Design review of a minibinder against a pentapeptide repeat protein

Glycine is the most distinctive residue of this site, recurring in neighbouring loops where the lack of a side chain leaves the backbone accessible. The target is a pentapeptide repeat-containing protein from Cyanobacteriota, and the binder is a 75-residue helical miniprotein. All structures and binding effects described here are predictions from a model, and none is an experimental finding.

Target sequence: MTRNKRNRWLAIALVSTPLLIATPAQAENPDHVLQLLSTGACARCDLQGADLQGAHLIGADLRGANLQSANLQSANLEGADLEGANLTSANLTDAYATNASFIKANLTNANLTNATVFHAQTTGATLRGINLAGAETAGSNLSVGGD

Starting binder sequence: MKERLKKLFREYLEKYSDEQVRDMPRALLELVDYSDDEEFIRATLERMLDQRRRNGEDPDSPIPQALKEAIKIFD

Here is the predicted structure of the unmutated complex.
């Protein structure tokens, strides 16, 4: 890792140009993560690949946020508003999302293994490839069919 | 402030046996334990109430009522 300078010549020489292509593990936006954790409100934020494991997000406003490939393992999302959010390939293993809104959210390939998702709003959500193994989903109309 | 909020949410847990109703006070006790920032707590309660109103929930049902009572503690 080269923290050696804001000198663009050195950064270019030490860092391959292909590394500028965002990968899920490297595409975190720390300003938006800080905004979310400090205010509870990050609608339409870019949180792709963010590490939010175990985060306290009760009642958070995440409407339209990009959470693609984010790590939300064991996060507390009770009552959170994820309407229209992109949760494609997000890790929601062991998450607590009771009473959350996933209206029109994209949950394609999201992993909700062992999540607690009672009474979530799922109208219009995309559920293709969702993993609900061991999840508790009473009252949430979660369906794994219908490709 | 925290003690008044906790007392309110515990009263809701004692009053209602329906797990659907009890999930919210349990989550809100965790919120109060997590944060010492009263503005953060108030803003969170207001967003949760607004969400339930936008979803058309009866404003006199237990969860919207608990949220309204909690917000009044900050007045």

Helices 2 and 3 of the binder face the target. Each design mutates the parent sequence, meaning the best one so far, and is compared with it.

1. F40R and A43G change helix 3, and A66I changes helix 4. The binder's F40 rests against target S38, T39 and G40, while neither alanine makes steady contact. Here the mutations lower predicted binding, and the parent stays. R40 hydrogen-bonds to the backbone of target L37 but packs only against T39, and binder R47 loses its packing on target G40. A flat ring may cover this patch better, although glycine could also weaken the helix.

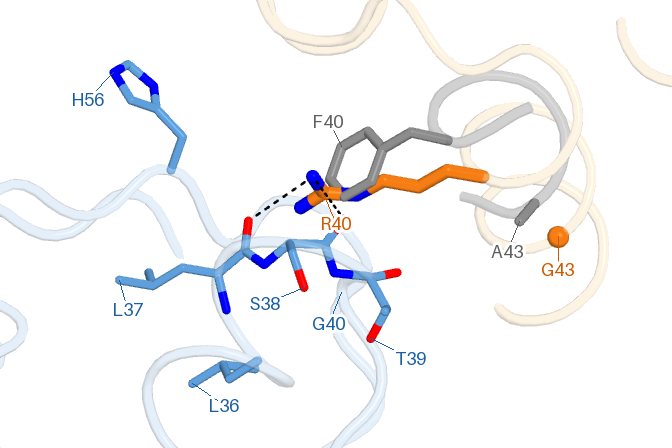
F40R and A43G near target L37, S38, T39 and G40, with old side chains gray, new ones orange and target residues blue. Here and below, any dashes link polar atoms that lie close in one sampled model; a bond that most other predictions lack is treated as absent in the text.

2. D23N and E30D alter helix 2, where D23 lies against target T98 and E30 hydrogen-bonds to target N76. If both are made, binding is likely to be poorer, so neither is kept. N23 still meets T98, and binder R47 gains a backbone hydrogen bond to target T39, but D30 only grazes I58 and N76. Aspartate, a carbon shorter than glutamate, probably falls short of its partner.

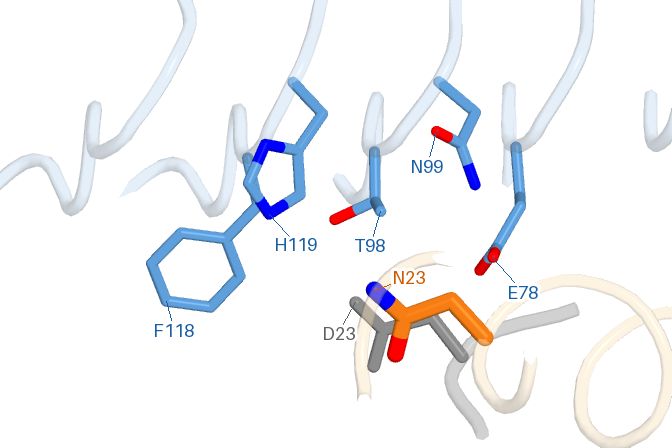
D23N beside target T98 and N99.

3. R47V replaces a helix 3 arginine that hydrogen-bonds to the backbone of target G40 and G59 and packs against G40 and D61. Computationally, this design binds far less favorably than the parent and is dropped. The model cannot place it on the target with confidence. Valine has neither the reach nor the side-chain donors to engage those glycines, which suggests that R47 anchors the interface.

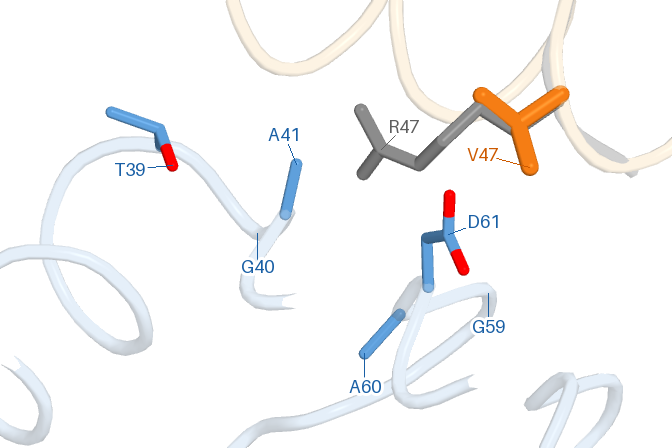
R47V laid onto the earlier design's pose, near target G40, G59 and D61.

4. Q20E and M48R replace residues that lie against target H119 and G59, respectively. Here predicted binding falls sharply, and the parent is retained. No reliable binding geometry emerges. Arginine may fit poorly where methionine lies close to the target backbone, or the new charge at position 20 may be unwelcome, but the two effects cannot be separated.

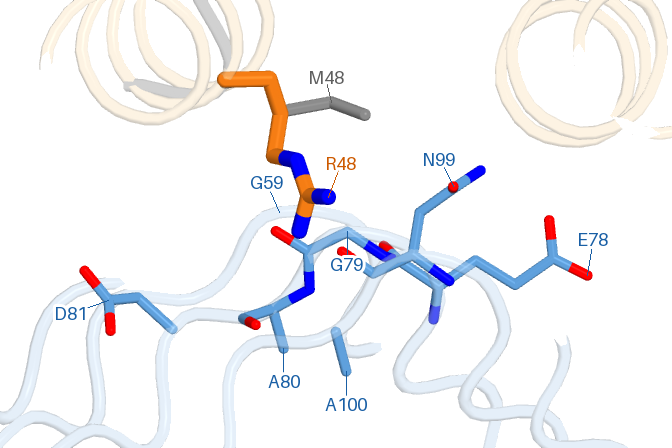
M48R overlaid on the earlier design's pose, near target G59, E78 and G79.

5. F40Y, Q51R and N55D all fall in helix 3. F40 covers target S38, T39 and G40; Q51 only brushes target G79 to D81 and N99 to S101; N55 skims target I103 and Q121. With these mutations, binding is likely to be better, and this design becomes the parent. Y40 keeps the ring's packing. R51 hydrogen-bonds to the backbone of G79, A80 and N99 and lies against D81 and S101, while D55 hydrogen-bonds to Q121. Arginine's length and multiple donors seem well matched to these loops, though the gain belongs to the whole set.

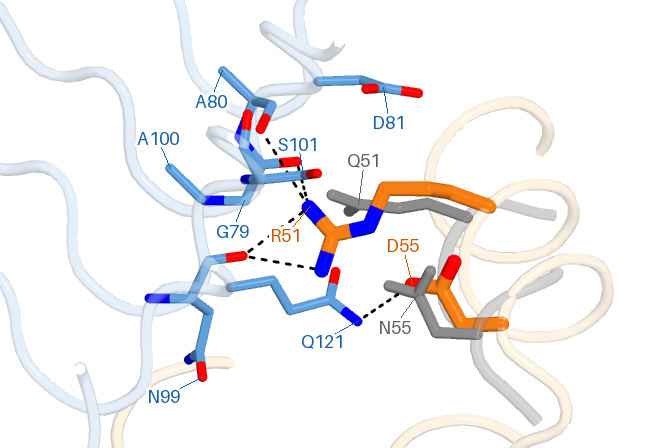
Q51R and N55D with target G79, A80, D81, N99, S101 and Q121.

6. D23Y replaces an aspartate that touches target T98 and sits near the like charge of E78, and D55S replaces the hydrogen-bond partner of target Q121. Computationally, this design binds comparably to the parent, which stays in place. Y23 packs on T98 and N99 and hydrogen-bonds to N99. However, S55 hardly reaches Q121, and binder R51 loses its bond to target A80. Gains and losses may cancel.

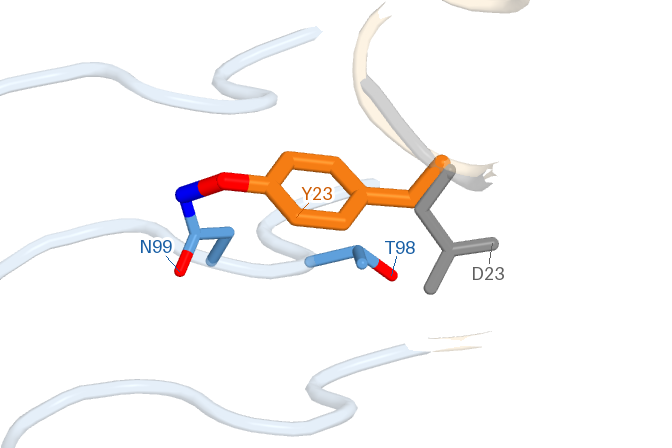
D23Y beside target T98 and N99, with the old binder laid onto the new pose.

7. E30Y, R51N and D55E change the hydrogen-bond partners of target N76, of the G79, A80 and N99 backbone, and of Q121, respectively. Here the mutations greatly lower predicted binding and are discarded. The complex has no dependable modelled arrangement. Asparagine is probably too short to span the loops as R51 does, but polar contacts on both helices are disturbed at once.

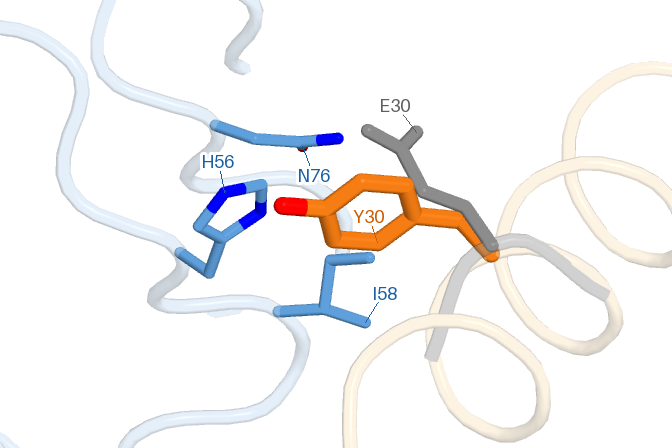
E30Y superposed on the earlier design's pose, near target H56, I58 and N76.

8. E30R reverses the charge of the helix 2 residue that hydrogen-bonds to target N76. If it is made, binding is likely to be better, and it joins the parent sequence. R30 trades that hydrogen bond for a salt bridge with target E78. As the only mutation, it earns the credit, most plausibly because a long, positive side chain complements the nearby acid.

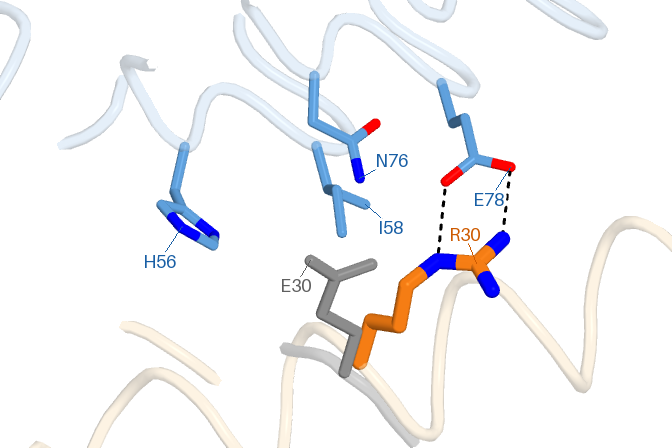
E30R among target H56, I58, N76 and E78.

9. R30H and L31M change neighbours in helix 2: R30 pairs with target E78, and L31 packs against target I58. Computationally, this design binds less favorably than the parent and is set aside. H30 settles against I58 without a salt bridge, and M31 makes only glancing contact with I58. Histidine is shorter and mostly neutral, so losing the charge pair is a likely cost, perhaps compounded by looser packing.

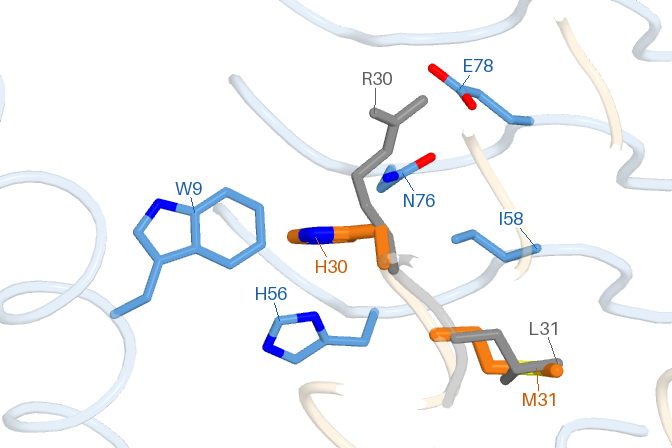
R30H and L31M near target H56, I58 and E78.

10. R30K, Y34S and R54L span both contact helices. R30 pairs with target E78, Y34 rests on target H56, and R54 forms a salt bridge with target D81 despite the nearby positive R63. Here predicted binding drops steeply, and the parent stands. K30 keeps the salt bridge, but S34 scarcely meets H56 and L54 has no steady contact. The binder shifts, and its R51 pairs with D81 while giving up the backbone bonds to G79, A80 and N99. Y34 and R54 may help hold the binder in register.

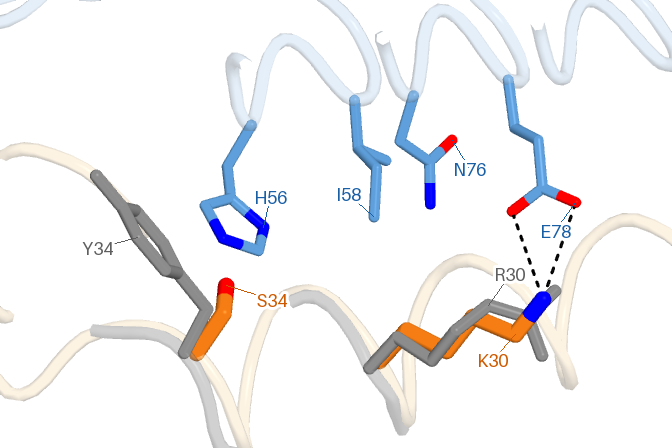
R30K and Y34S near target H56, I58 and E78.

11. Y40F removes the hydroxyl from the ring covering target S38, T39 and G40, while D50R and Q65K change residues with no steady target contact. If these are made, binding is likely to be much poorer, so none is carried forward. F40 packs on the same residues, R50 and K65 stay clear of the target, and binder R54 gains a salt bridge with target E83. The contacts do not explain the loss.

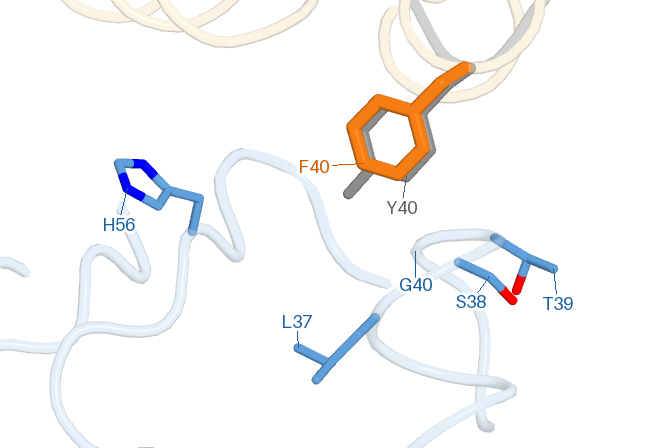
Y40F beside target S38, T39 and G40.

12. R52Y changes a helix 3 residue that only skims target N99. Computationally, the design binds less favorably than the parent and is not kept. Y52 is just as marginal against N99, so the contacts offer no explanation. The arginine might contribute through its charge or by stabilizing the helix.

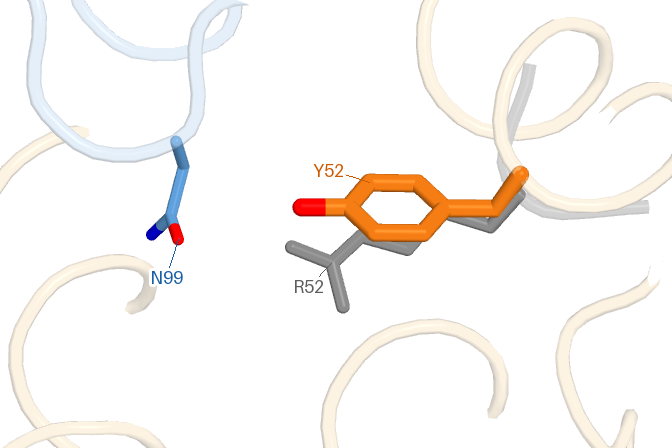
R52Y near target N99.

13. Y40Q, R51H and D55N alter helix 3. Y40 covers target S38 to G40, R51 bonds to the target backbone at G79, A80 and N99, and both R51 and D55 hydrogen-bond to target Q121. Here predicted binding is far lower, and the parent is unchanged. The model finds no convincing placement. Losing the ring at one end of the helix and arginine's reach at the other plausibly removes too much support.

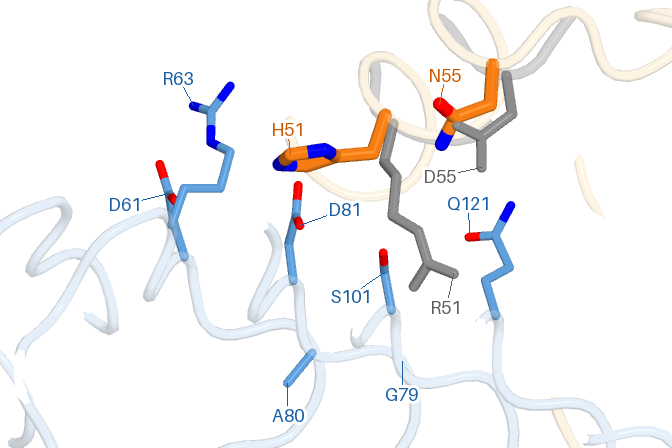
R51H and D55N laid onto the earlier design's pose, near target G79, D81, S101 and Q121.

14. D23M, L31M and Y40F replace residues that pack against target T98, I58 and the S38 to G40 patch, respectively. With all three, binding is likely to be much poorer, and the design is dropped. Its position on the target is uncertain, so no lost contact can be identified. L31M and Y40F each appeared in an earlier design that scored below its parent, but neither is tested alone.

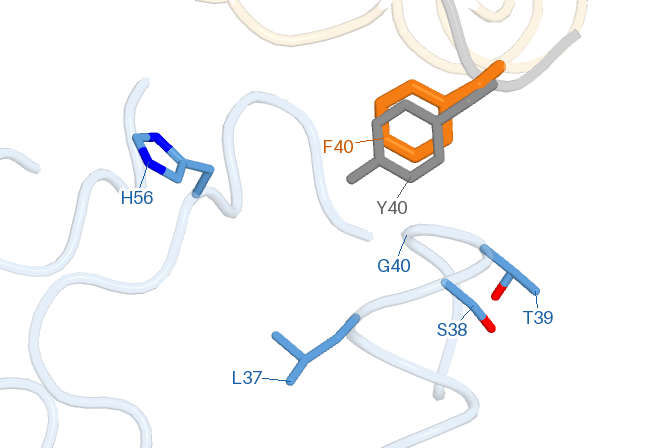
Y40F with target L37, S38, T39, G40 and H56.

15. A43G and R52Y change a residue with no steady target contact and one that brushes target N99. Computationally, this design binds less favorably than the parent, which is retained. Neither new residue holds a contact, binder R47 loses its packing on target G40, and binder R51 loses its bond to target Q121. That R47 packing also vanished with A43G in design 1, hinting that glycine loosens helix 3, though R52Y alone already lowers predicted binding.

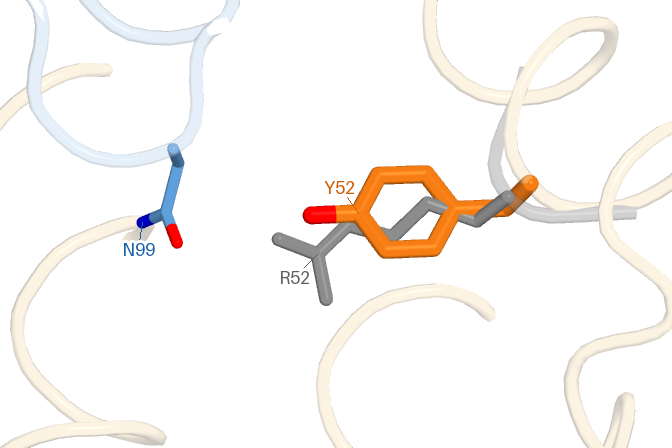
R52Y shown with target N99.

16. R30Y puts an aromatic ring in place of the arginine paired with target E78. Here the mutation greatly lowers predicted binding and is not adopted. Y30 hydrogen-bonds to target H56 and packs on H56 and I58. Further along helix 2, binder R22 picks up target N99 and H119, while Q20 loses H119 and D23 loses T98. The new contacts apparently cannot repay the missing salt bridge and the rearrangement along the helix.

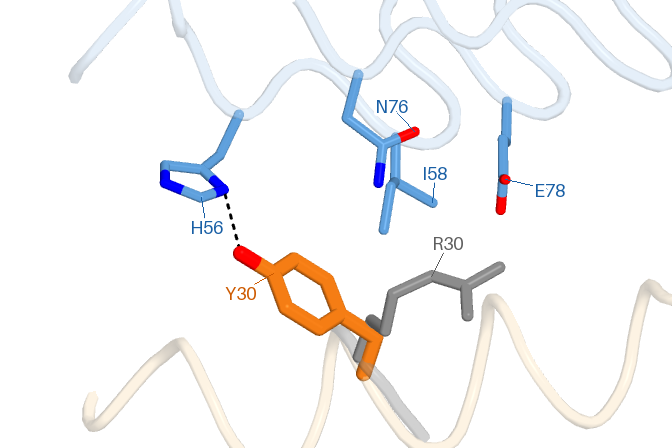
R30Y among target H56, I58, N76 and E78.

17. P25A in helix 2 and Q65R in helix 4 replace residues that have no steady contact with the target. If both are made, binding is likely to be better, and this design becomes the parent. Neither new side chain engages the target, but binder Q20 gains a hydrogen bond to target N99. Replacing proline restores a backbone NH and may make helix 2 more regular, although a contribution from Q65R cannot be excluded.

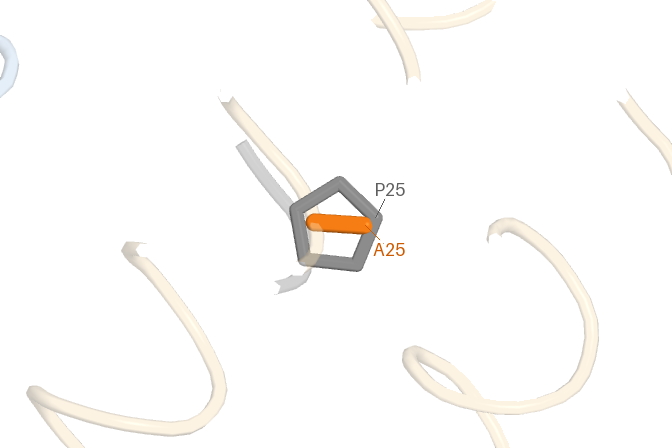
P25A, with no target residue close enough to be drawn.

18. R30E and R51N replace the arginine paired with target E78 and the one bonded to target G79, A80, N99 and Q121. Computationally, this design binds far less favorably than the parent and is discarded. E30 returns to target N76, and N51 merely packs on D81. Binder L31 loses target I58, and binder R47 gains packing on D61 but loses its bond to T39 and its packing on G40. Removing both arginines appears to loosen the interface well beyond their own positions.

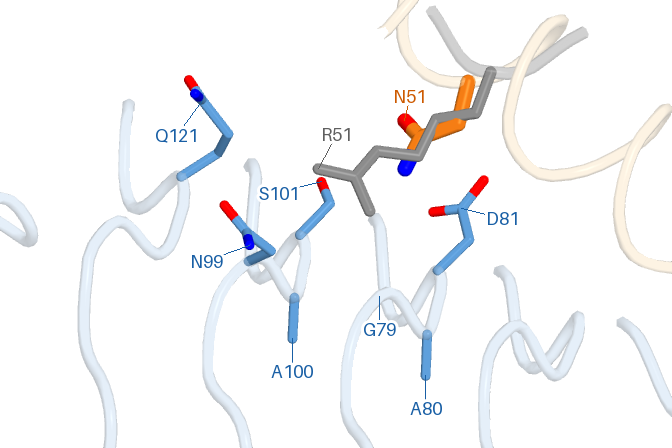
R51N near target G79, A80, D81, N99 and Q121.

Design 17 is the best overall, carrying P25A, E30R, F40Y, Q51R, N55D and Q65R. It is predicted to bind far better than the starting binder, and its interface is modelled with confidence.

Final binder sequence: MKERLKKLFREYLEKYSDEQVRDMARALLRLVDYSDDEEYIRATLERMLDRRRRDGEDPDSPIPRALKEAIKIFD

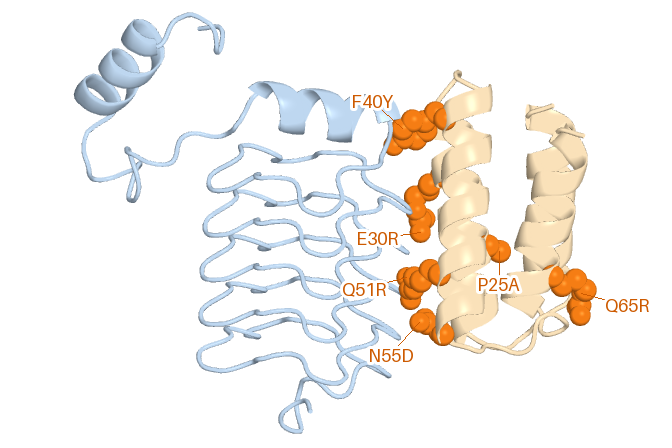
The whole final complex, with the target pale blue, the binder pale orange and side chains that differ from the start as orange spheres.

The predictions favor long, positive side chains that reach this target's loop backbone and acidic residues. Binder R47 bonds to the backbone around target G40, R51 spans G79, A80 and N99, and R30 pairs with E78. Single mutations support the arginines at 30 and 47, while the case for R51 rests on combined changes. Binder R54, paired with target D81, and D55, bonded to Q121, extend this polar network.

Around it, the favored design has aromatic rings at binder position 34 against target H56 and at 40 over S38 to G40, where tyrosine is the safer choice. It also keeps leucine at 31 against I58, methionine at 48 against G59, and glutamine at 20 beside N99 and H119. Position 23 may have room for tyrosine. Away from the contacts, A25 with R65 is preferred, as is arginine over tyrosine at 52.

The predictions argue against shortening the contact arginines, placing an acid or a ring at position 30, and probably introducing glycine into helix 3. They also caution against counting on a new contact to help if it comes at the expense of the salt bridge to target E78 or the hydrogen bonds to the loop backbone.